The target is the Barstar (barnase inhibitor) domain-containing protein from Gallionellaceae, and the binder is a nanobody, with each chain numbered sequentially as shown.

Target sequence: MSGLCARLMKVSEAGVYRLNCSLDDLLNSADVNGFAVFEAKLPQGATKGEVLAELARVIKAPDWFGSNWDALIDSLCDLSWRPAPGYILLLSGDAPAKEELHEIFEAVVIFWKTQGRPFWIFYI

Starting nanobody sequence: EVQLVESGGGVVQPGGSLRLSCVASRITDGIKLMAWYRQTPGNQRDWLATITRGGRTHYADSVKGRFTVSRDNAKNTVYLQMNSLRPEDTALYYCRDDVKNYWGQGTLVTVSS

Co-folded model of the target and the binder:
Amino acid sequence: MSGLCARLMKVSEAGVYRLNCSLDDLLNSADVNGFAVFEAKLPQGATKGEVLAELARVIKAPDWFGSNWDALIDSLCDLSWRPAPGYILLLSGDAPAKEELHEIFEAVVIFWKTQGRPFWIFYI
Amino acid sequence: EVQLVESGGGVVQPGGSLRLSCVASRITDGIKLMAWYRQTPGNQRDWLATITRGGRTHYADSVKGRFTVSRDNAKNTVYLQMNSLRPEDTALYYCRDDVKNYWGQGTLVTVSS
């Protein structure tokens, strides 16, 4: 708990990673620190539309969410409807358009660093 | 390679206004997330404002209400309107493409009485 807990709160360490430790330990540390956890499950061969729909579902995106990458960035850089000291997005499954999605995730991580809150993205 | 070019810096008196521009060259997809930073000698670059391609804006507390970020997607240009300038706003101002992690060369703003 202690080592992982300390790393979750480190804004400078937040980023996009492949999870290589116990998911249970991660979830326990997130709960202790009050982090919001979004678990997205993508089907094999997921389309762009399916990725956008699943991400919108897990973050409970508001009614103004358009189904496009700009709307995804806007939503992930907002999250005013889910305030937390930090955020974790877990992705399982096969994501199409990996370069574009990765750029979006990096932008989101960088945005939250400017806000002093960590945003972690883990592929599981 | 992508280049970001800031312009509009200069010398103004306290209470004055300036409008900075940041033009991105050779970007075919447009800028998804653009931010303004400033730096004083011996310090790290401080984040000021962010604008998404969709037009949503975010501001640091130190500039909220005085600075406005905006964009013209057709021109790949992002603007920073700076009002009610103070001597502590004196800095080198940078734009950054936060998605691609590209920085401009900076434009100097000097606010002196």

The structures described here were modelled, and whether a mutation strengthened, weakened or preserved binding was likewise judged by computation, not measured.

The first trial combined T52G + R56V, both in the nanobody's CDR2. Together they were predicted to be highly damaging, and the starting design remained the incumbent. In that design T52 hydrogen-bonded to the target's D74, while R56 lay against W64 and D74. With glycine and valine in their places, the model could not settle on a reliable placement of the binder. A likely reason is that both replacements lack the polar groups that had faced D74, though the pair cannot be separated.

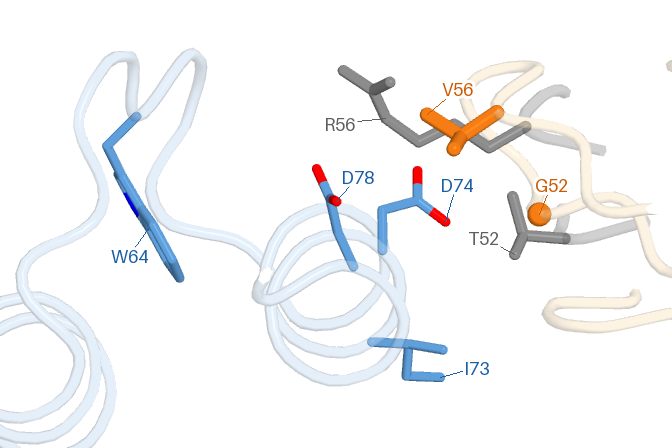
T52G and R56V in close-up, with the old side chains gray, the new ones orange and target residues W64, I73, D74 and D78 blue. In every panel, a dashed line is a polar contact in that particular model; the discussion ignores those that don't recur across predictions.

Next came H58N, also in CDR2. The modelled interface improved greatly, and N58 was carried forward in the new incumbent. H58 had rested on the target's F111. N58 kept that contact, added Q115, and hydrogen-bonded both to T114 and to its backbone. Elsewhere, K32 gained I104, while L33 and T52 both reached F111; W47 gave up Q115 and R56 gave up D74. Asparagine's compact, polar side chain probably suits this spot, where polar residues sit beside an aromatic one.

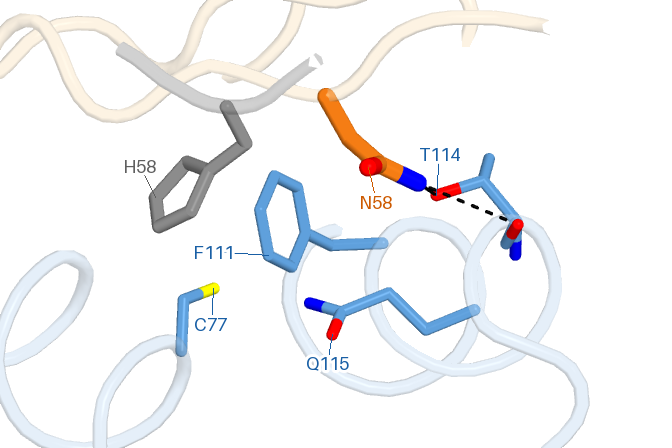
The H58N mutation, drawn with target residues C77, F111, T114 and Q115.

The third trial joined R53A in CDR2 to D98L in CDR3. The pair was predicted to be beneficial, and both mutations entered the incumbent. R53 had formed a salt bridge with the target's D70; A53 merely touched that residue. At the other site, L98 stayed against I110, where D98 had been. The whole pose shifted: K32 in CDR1 exchanged its salt bridge with E103 for one with D70, L33 met I73, and the backbone of G54 hydrogen-bonded to D74. Leucine should be more at home than a charged aspartate beside nonpolar I110, but the trial does not show which mutation helped.

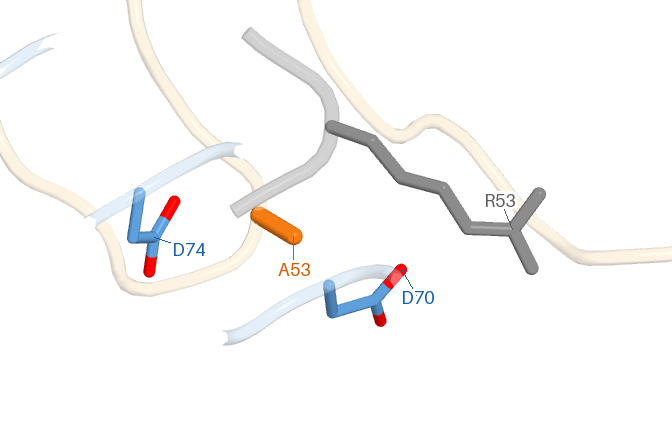
The R53A mutation, drawn with target residues D70 and D74.

T50Y + L98V followed, one in CDR2 and one in CDR3. This pair was expected to make a much weaker binder, so the incumbent kept T50 and L98. There, T50 sat against the target's F111 and L98 against I110. The variant gave no dependable pose, so its new contacts cannot be read. Tyrosine is far bulkier than threonine and may not fit at position 50, but valine's smaller size at 98 could also have contributed.

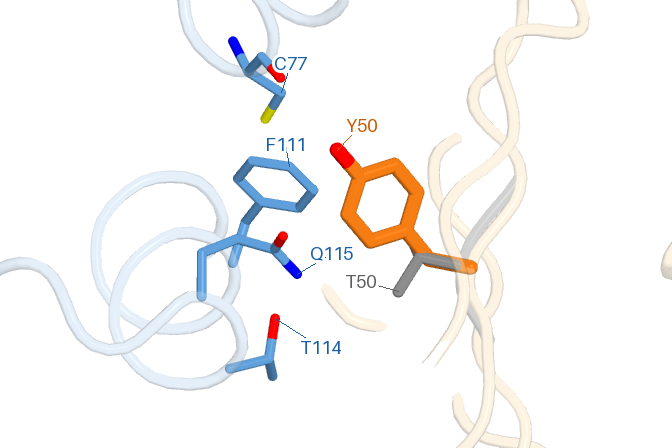
The T50Y variant laid onto the earlier design's pose, with target residues C77, F111, T114 and Q115.

V99F then changed the CDR3 loop alone. Computed binding went down, and V99 was retained. The valine had touched the target's E103 and A107; F99 covered both and spread to I73 and I104. Its neighbours fared less well: L33 moved from I73 to F111, R96 lost I110, and K100 no longer lay against E103. The larger aromatic ring probably disturbed the residues around it, so its own wider contact brought no predicted benefit.

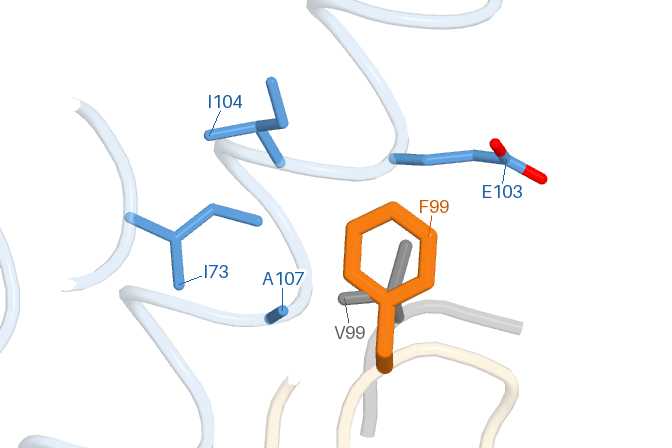
The V99F mutation, drawn with target residues I73, E103, I104 and A107.

R96L + V99Y, both in CDR3, made up the sixth trial. The modelled interface deteriorated severely, and neither mutation was kept. R96 had lain along the target's I110, whereas L96 held no steady contact. Y99 touched I73, E103 and I104 but gave up the A107 contact that V99 had made. K32 gained packing on D70, while T52 lost its hydrogen bond to D74. Leucine's shorter side chain may simply not reach as arginine's did, although this trial alone cannot divide the blame.

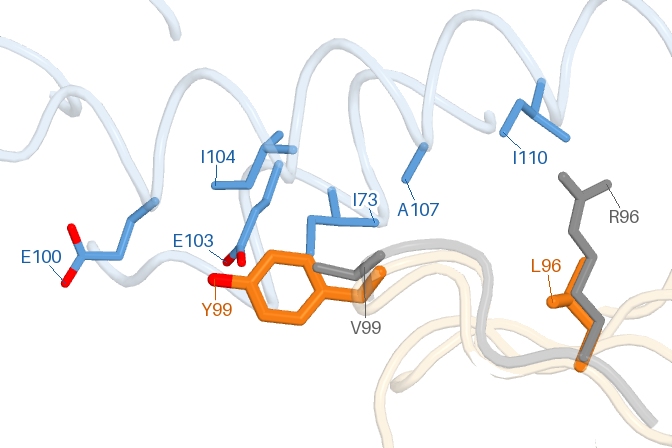
V99Y and R96L, drawn with target residues including I73, E103, I104, A107 and I110.

In the seventh trial, R56F in CDR2 was paired with R96K in CDR3. The combination was predicted to be strongly deleterious, leaving the incumbent unchanged. R56 had hydrogen-bonded to the backbone of the target's C77 and packed against D78; F56 only grazed D78. K96, like L96 before it, made no lasting contact where R96 had met I110. Phenylalanine has neither charge nor a hydrogen-bonding group, which probably suits it poorly to this acidic, polar patch.

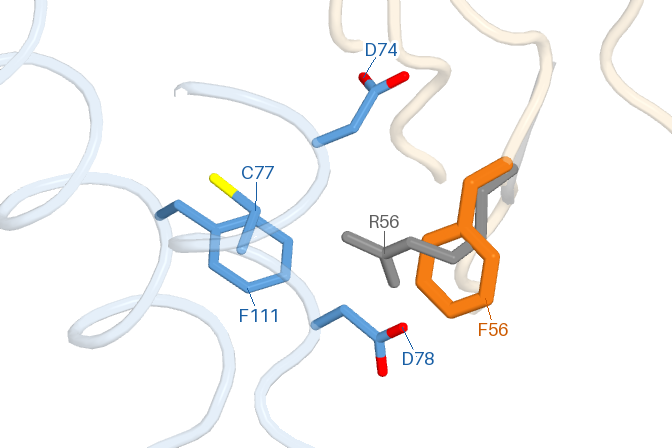
The R56F mutation, drawn with target residues D74, C77, D78 and F111.

K32R + L33Y + N58L altered CDR1 twice and CDR2 once. The triple was expected to bind far more weakly, and the incumbent stood. In it, K32 paired with the target's D70 and touched I73, L33 also met I73, and N58 lay on F111. No trustworthy pose emerged for the variant, so the contacts offer no explanation. Arginine preserves the positive charge at 32, so loss of charge there cannot be the cause.

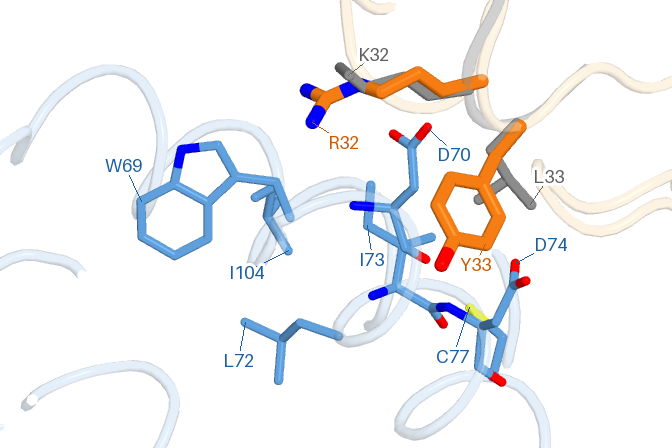
L33Y and K32R laid onto the earlier design's pose, with target residues including W69, D70, I73 and I104.

K32Y tested that CDR1 position by itself. It was predicted to be damaging, and K32 stayed. Y32 packed against the target's W69, D70 and I73, a broader contact than the lysine's, but the salt bridge with D70 was gone. Being neutral, tyrosine cannot replace that charge pairing, which probably matters more here than the added aromatic contact.

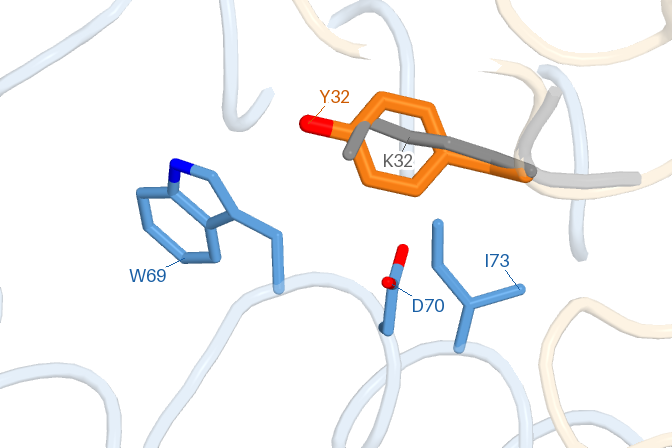
The K32Y mutation, drawn with target residues W69, D70 and I73.

V99Y was next, this time without a partner. The modelled interface again deteriorated, though less than when V99Y came with R96L, and V99 remained in the incumbent. Y99 touched the target's I73, E103, I104 and A107 and hydrogen-bonded to E103, but L33 lost its contact with I73. As with phenylalanine, bulk at this position may have cost more than its extra contacts returned. The comparison also suggests that R96L added harm of its own.

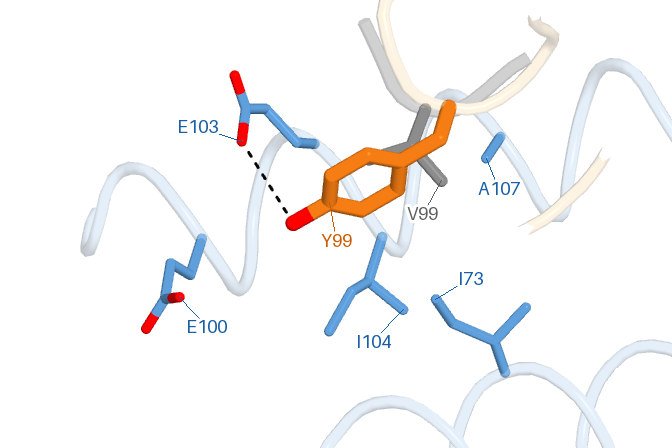
The V99Y mutation, drawn with target residues including I73, E103, I104 and A107.

V99A took the same CDR3 position in the opposite direction, towards a smaller side chain. Computed binding went down sharply, and the incumbent kept its valine. V99 had packed against the target's E103 and A107; A99 scarcely met either. Alanine is probably too small to fill the space.

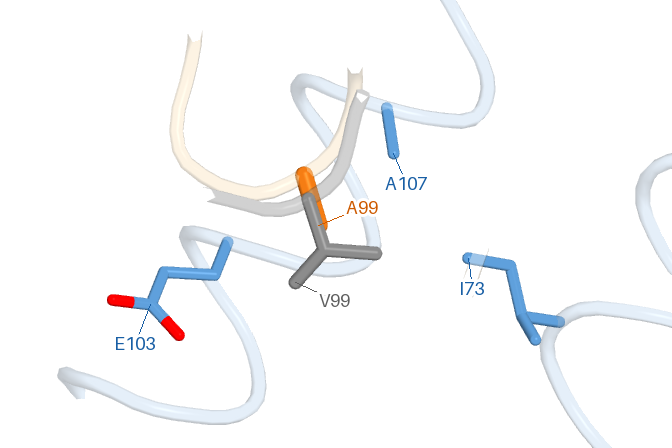
The V99A mutation, drawn with target residues I73, E103 and A107.

A53R + N58H put back the starting residues at two CDR2 positions, now with L98 present. Together they were predicted to be highly damaging, so A53 and N58 stayed. R53 recovered its salt bridge with the target's D70, and H58 lay on F111 as N58 had. The only recorded loss was K32's packing on I73. These contacts do not account for so large a decline; two positive side chains sharing the area around D70 may be part of it.

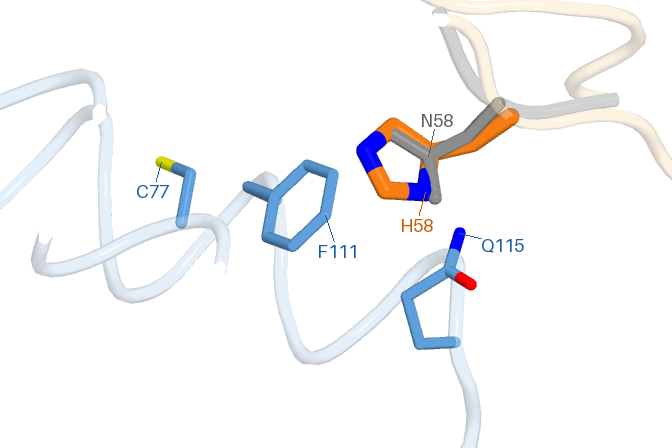
The N58H mutation, drawn with target residues C77, F111 and Q115.

A53M + G54R + N58V changed three CDR2 positions at once. The modelled interface improved, and all three mutations were carried into a new incumbent. M53 reached the target's D70, I73 and D74, where A53 had touched only D70, and its backbone hydrogen-bonded to D74. R54 kept the backbone hydrogen bond that G54 had made to D74 and laid its side chain against W64 and D74. V58 packed on F111 and Q115. There were costs: K32 exchanged I73 for packing on D70, T52 lost its hydrogen bond to D74, and V99 lost E103. The longer side chains at 53 and 54 probably cover more of the target, but no single mutation can claim the gain.

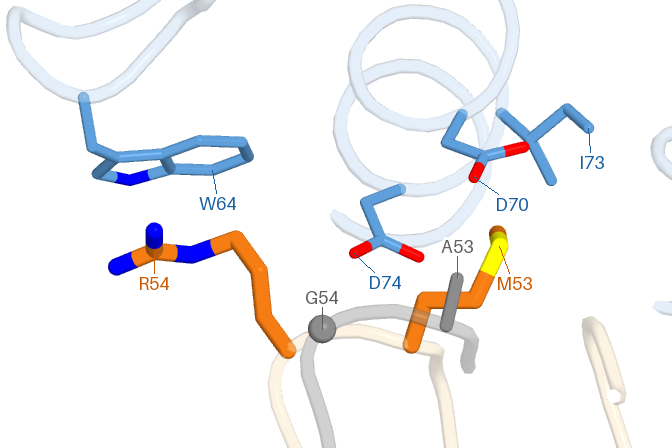
A53M and G54R, drawn with target residues W64, D70, I73 and D74.

R54P examined one of those new residues alone. It was expected to be a much weaker binder, and R54 was kept. P54 still touched the target's D74 but lost W64 and the backbone hydrogen bond. M53 also lost its backbone bond to D74 and its packing there, and V58 let go of Q115. T52 regained a hydrogen bond to D74, and R56 turned to D74 with a salt bridge and a hydrogen bond to its backbone, yet the prediction still fell. Proline is uncharged and conformationally rigid, which probably makes it a poor substitute in this loop.

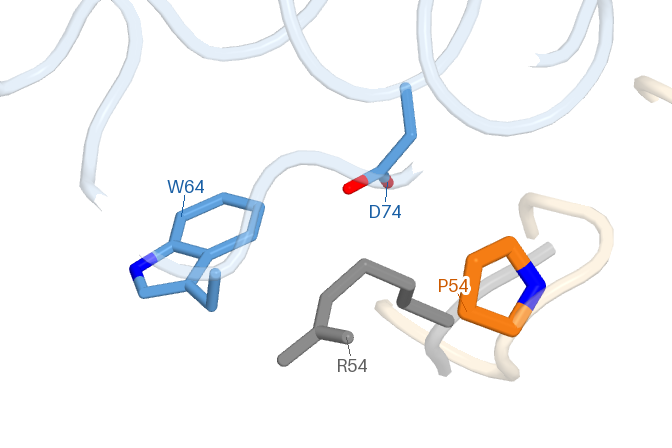
The R54P mutation, drawn with target residues W64 and D74.

With K100L the run returned to CDR3. The mutation was predicted to be neutral, and the incumbent retained K100. The lysine had formed a salt bridge with the target's E103; L100 found no steady contact, and K32 lost its packing on D70. Since removing the charge made no clear difference, this salt bridge probably contributes little to the predicted binding.

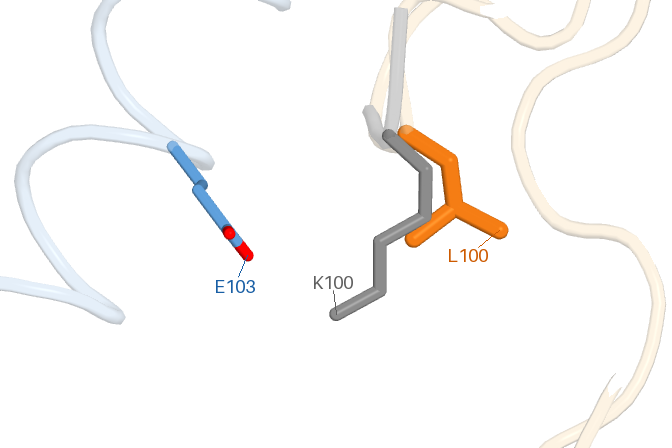
The K100L mutation, drawn with target residue E103.

M53N + R54E in CDR2 were then combined with V99I in CDR3. The modelled interface deteriorated severely, and none of the three was adopted. N53 and E54 made no lasting contact, so the packing and backbone hydrogen bonds that M53 and R54 had directed at the target's D74 disappeared. I99 met I73 instead of A107, and V58 lost Q115. Glutamate's negative charge would be expected to repel nearby D74, though the other mutations may also have done damage.

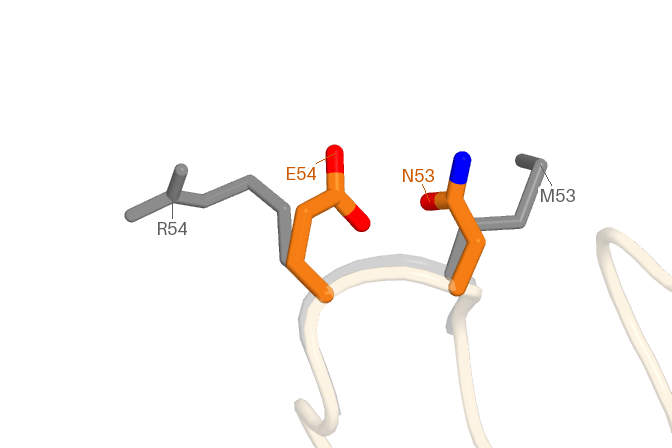
M53N and R54E, with the old binder laid onto the new pose and no target residue close enough to be drawn.

L98F enlarged a nonpolar CDR3 side chain. It was predicted to be tolerated, with binding essentially unchanged, and L98 stayed in the incumbent. L98 had rested on the target's I110; F98 kept that contact and added A107 and F111, while V58 lost Q115. Both side chains are nonpolar, which probably explains why either is accepted beside I110.

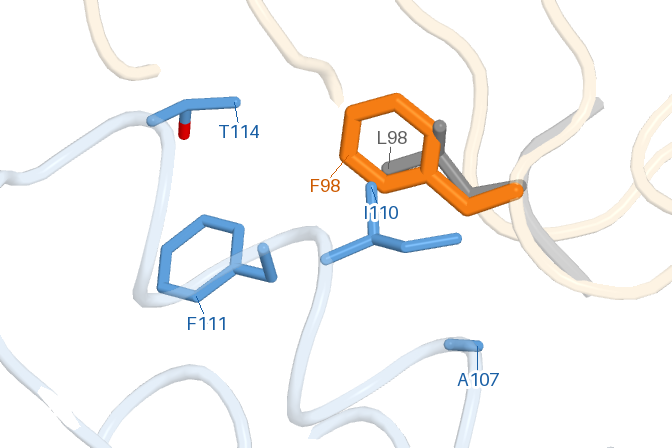
The L98F mutation, drawn with target residues A107, I110, F111 and T114.

K32Q + T52Y paired a CDR1 mutation with one in CDR2. Computed binding went down steeply, and the incumbent was left as it was. Q32 only brushed the target's D70 and I73, without the salt bridge K32 had made to D70. Y52 packed on D74, C77, D78 and F111 and hydrogen-bonded to the backbone of C77, but R56 lost that same bond and its packing on D78. V58 also lost Q115. Glutamine's lack of charge is a plausible part of the problem; the share due to Y52 is unknown.

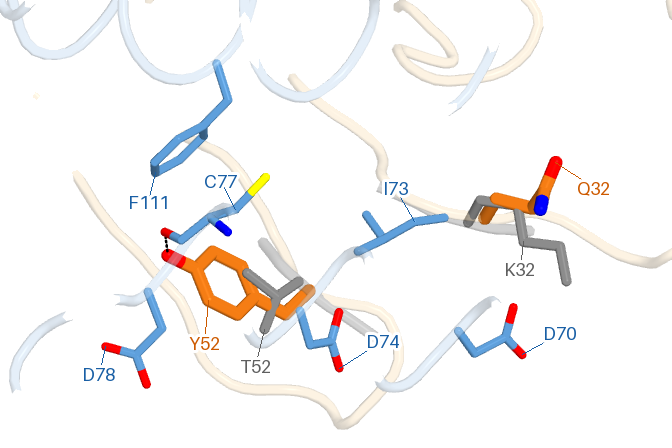
T52Y and K32Q, drawn with target residues D70, I73, D74, C77, D78 and F111.

The last trial was M53R + V58Y, both in CDR2. The pair was predicted to be deleterious, and M53 and V58 were retained. R53 packed on the target's D70 and formed a salt bridge with D74, but M53's contact with I73 and its backbone hydrogen bond were gone. Y58 touched F111 and Q115, just as V58 had. Meanwhile R54 lost its backbone bond to D74, R56 its bond to the backbone of C77, and V99 its contact with A107. The new charge pairing apparently did not make up for these losses.

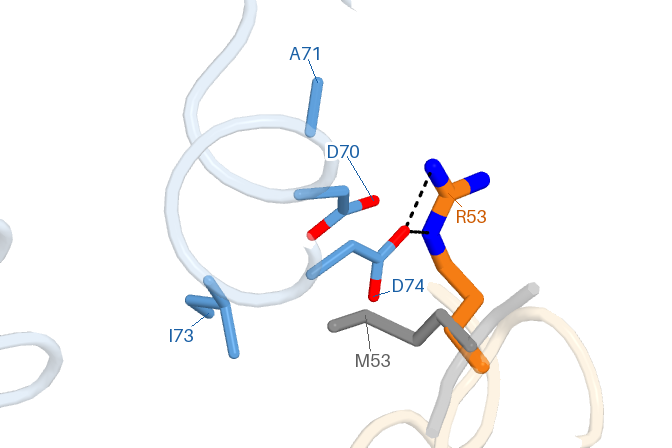
The M53R mutation, drawn with target residues D70, A71, I73 and D74.

The overall best was therefore the incumbent formed by A53M + G54R + N58V. It differs from the starting nanobody by R53M, G54R, H58V and D98L, and is predicted to be a far stronger binder.

Final nanobody sequence: EVQLVESGGGVVQPGGSLRLSCVASRITDGIKLMAWYRQTPGNQRDWLATITMRGRTVYADSVKGRFTVSRDNAKNTVYLQMNSLRPEDTALYYCRDLVKNYWGQGTLVTVSS

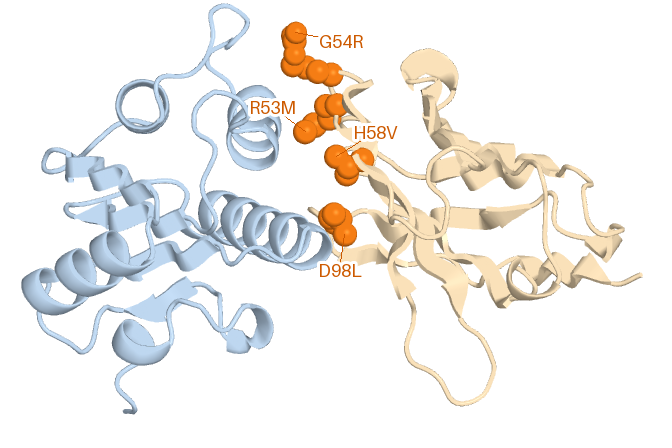
The whole final complex, with the target pale blue, the binder pale orange and the side chains that differ from the start shown as orange spheres.

What the predictions favor is a binder that meets this target's acidic helix with well-placed positive charge and its nonpolar surface with side chains of the right size. K32 answers D70. Tyrosine there was damaging on its own, and glutamine fared badly in company; arginine was tried only in a failed triple, so it remains unresolved. R56 serves C77 and D78, and both uncharged replacements came in pairs that did much worse. R54 lies against W64 and D74; proline was clearly poor there, and glutamate appeared in a combination that failed.

At position 53, methionine has the best support, reaching D70, I73 and D74, although it arrived with other mutations. Arginine formed salt bridges there, yet both pairs that reintroduced it were disfavored. Position 58 needs a side chain that settles on F111. Asparagine clearly beat histidine, and valine then came in with a favorable triple, while leucine and tyrosine appeared only in losing combinations.

V99 is the most exacting position: alanine was too small, phenylalanine and tyrosine were worse despite wider contact, and isoleucine belonged to a failed triple. Beside I110, position 98 favors a nonpolar side chain, with leucine and phenylalanine about equal. R96 also appears worth keeping against I110. T50 and T52 are best left alone for now, since their replacements failed only alongside other mutations. K100 seems open to change, as losing its salt bridge with E103 had little predicted effect.

The things to avoid are negative charge near D74, loss of the positive charges facing D70 and D78, and bulk that displaces its neighbours. More contact at one residue did not reliably mean a better predicted interface; what mattered as well was whether the surrounding contacts survived.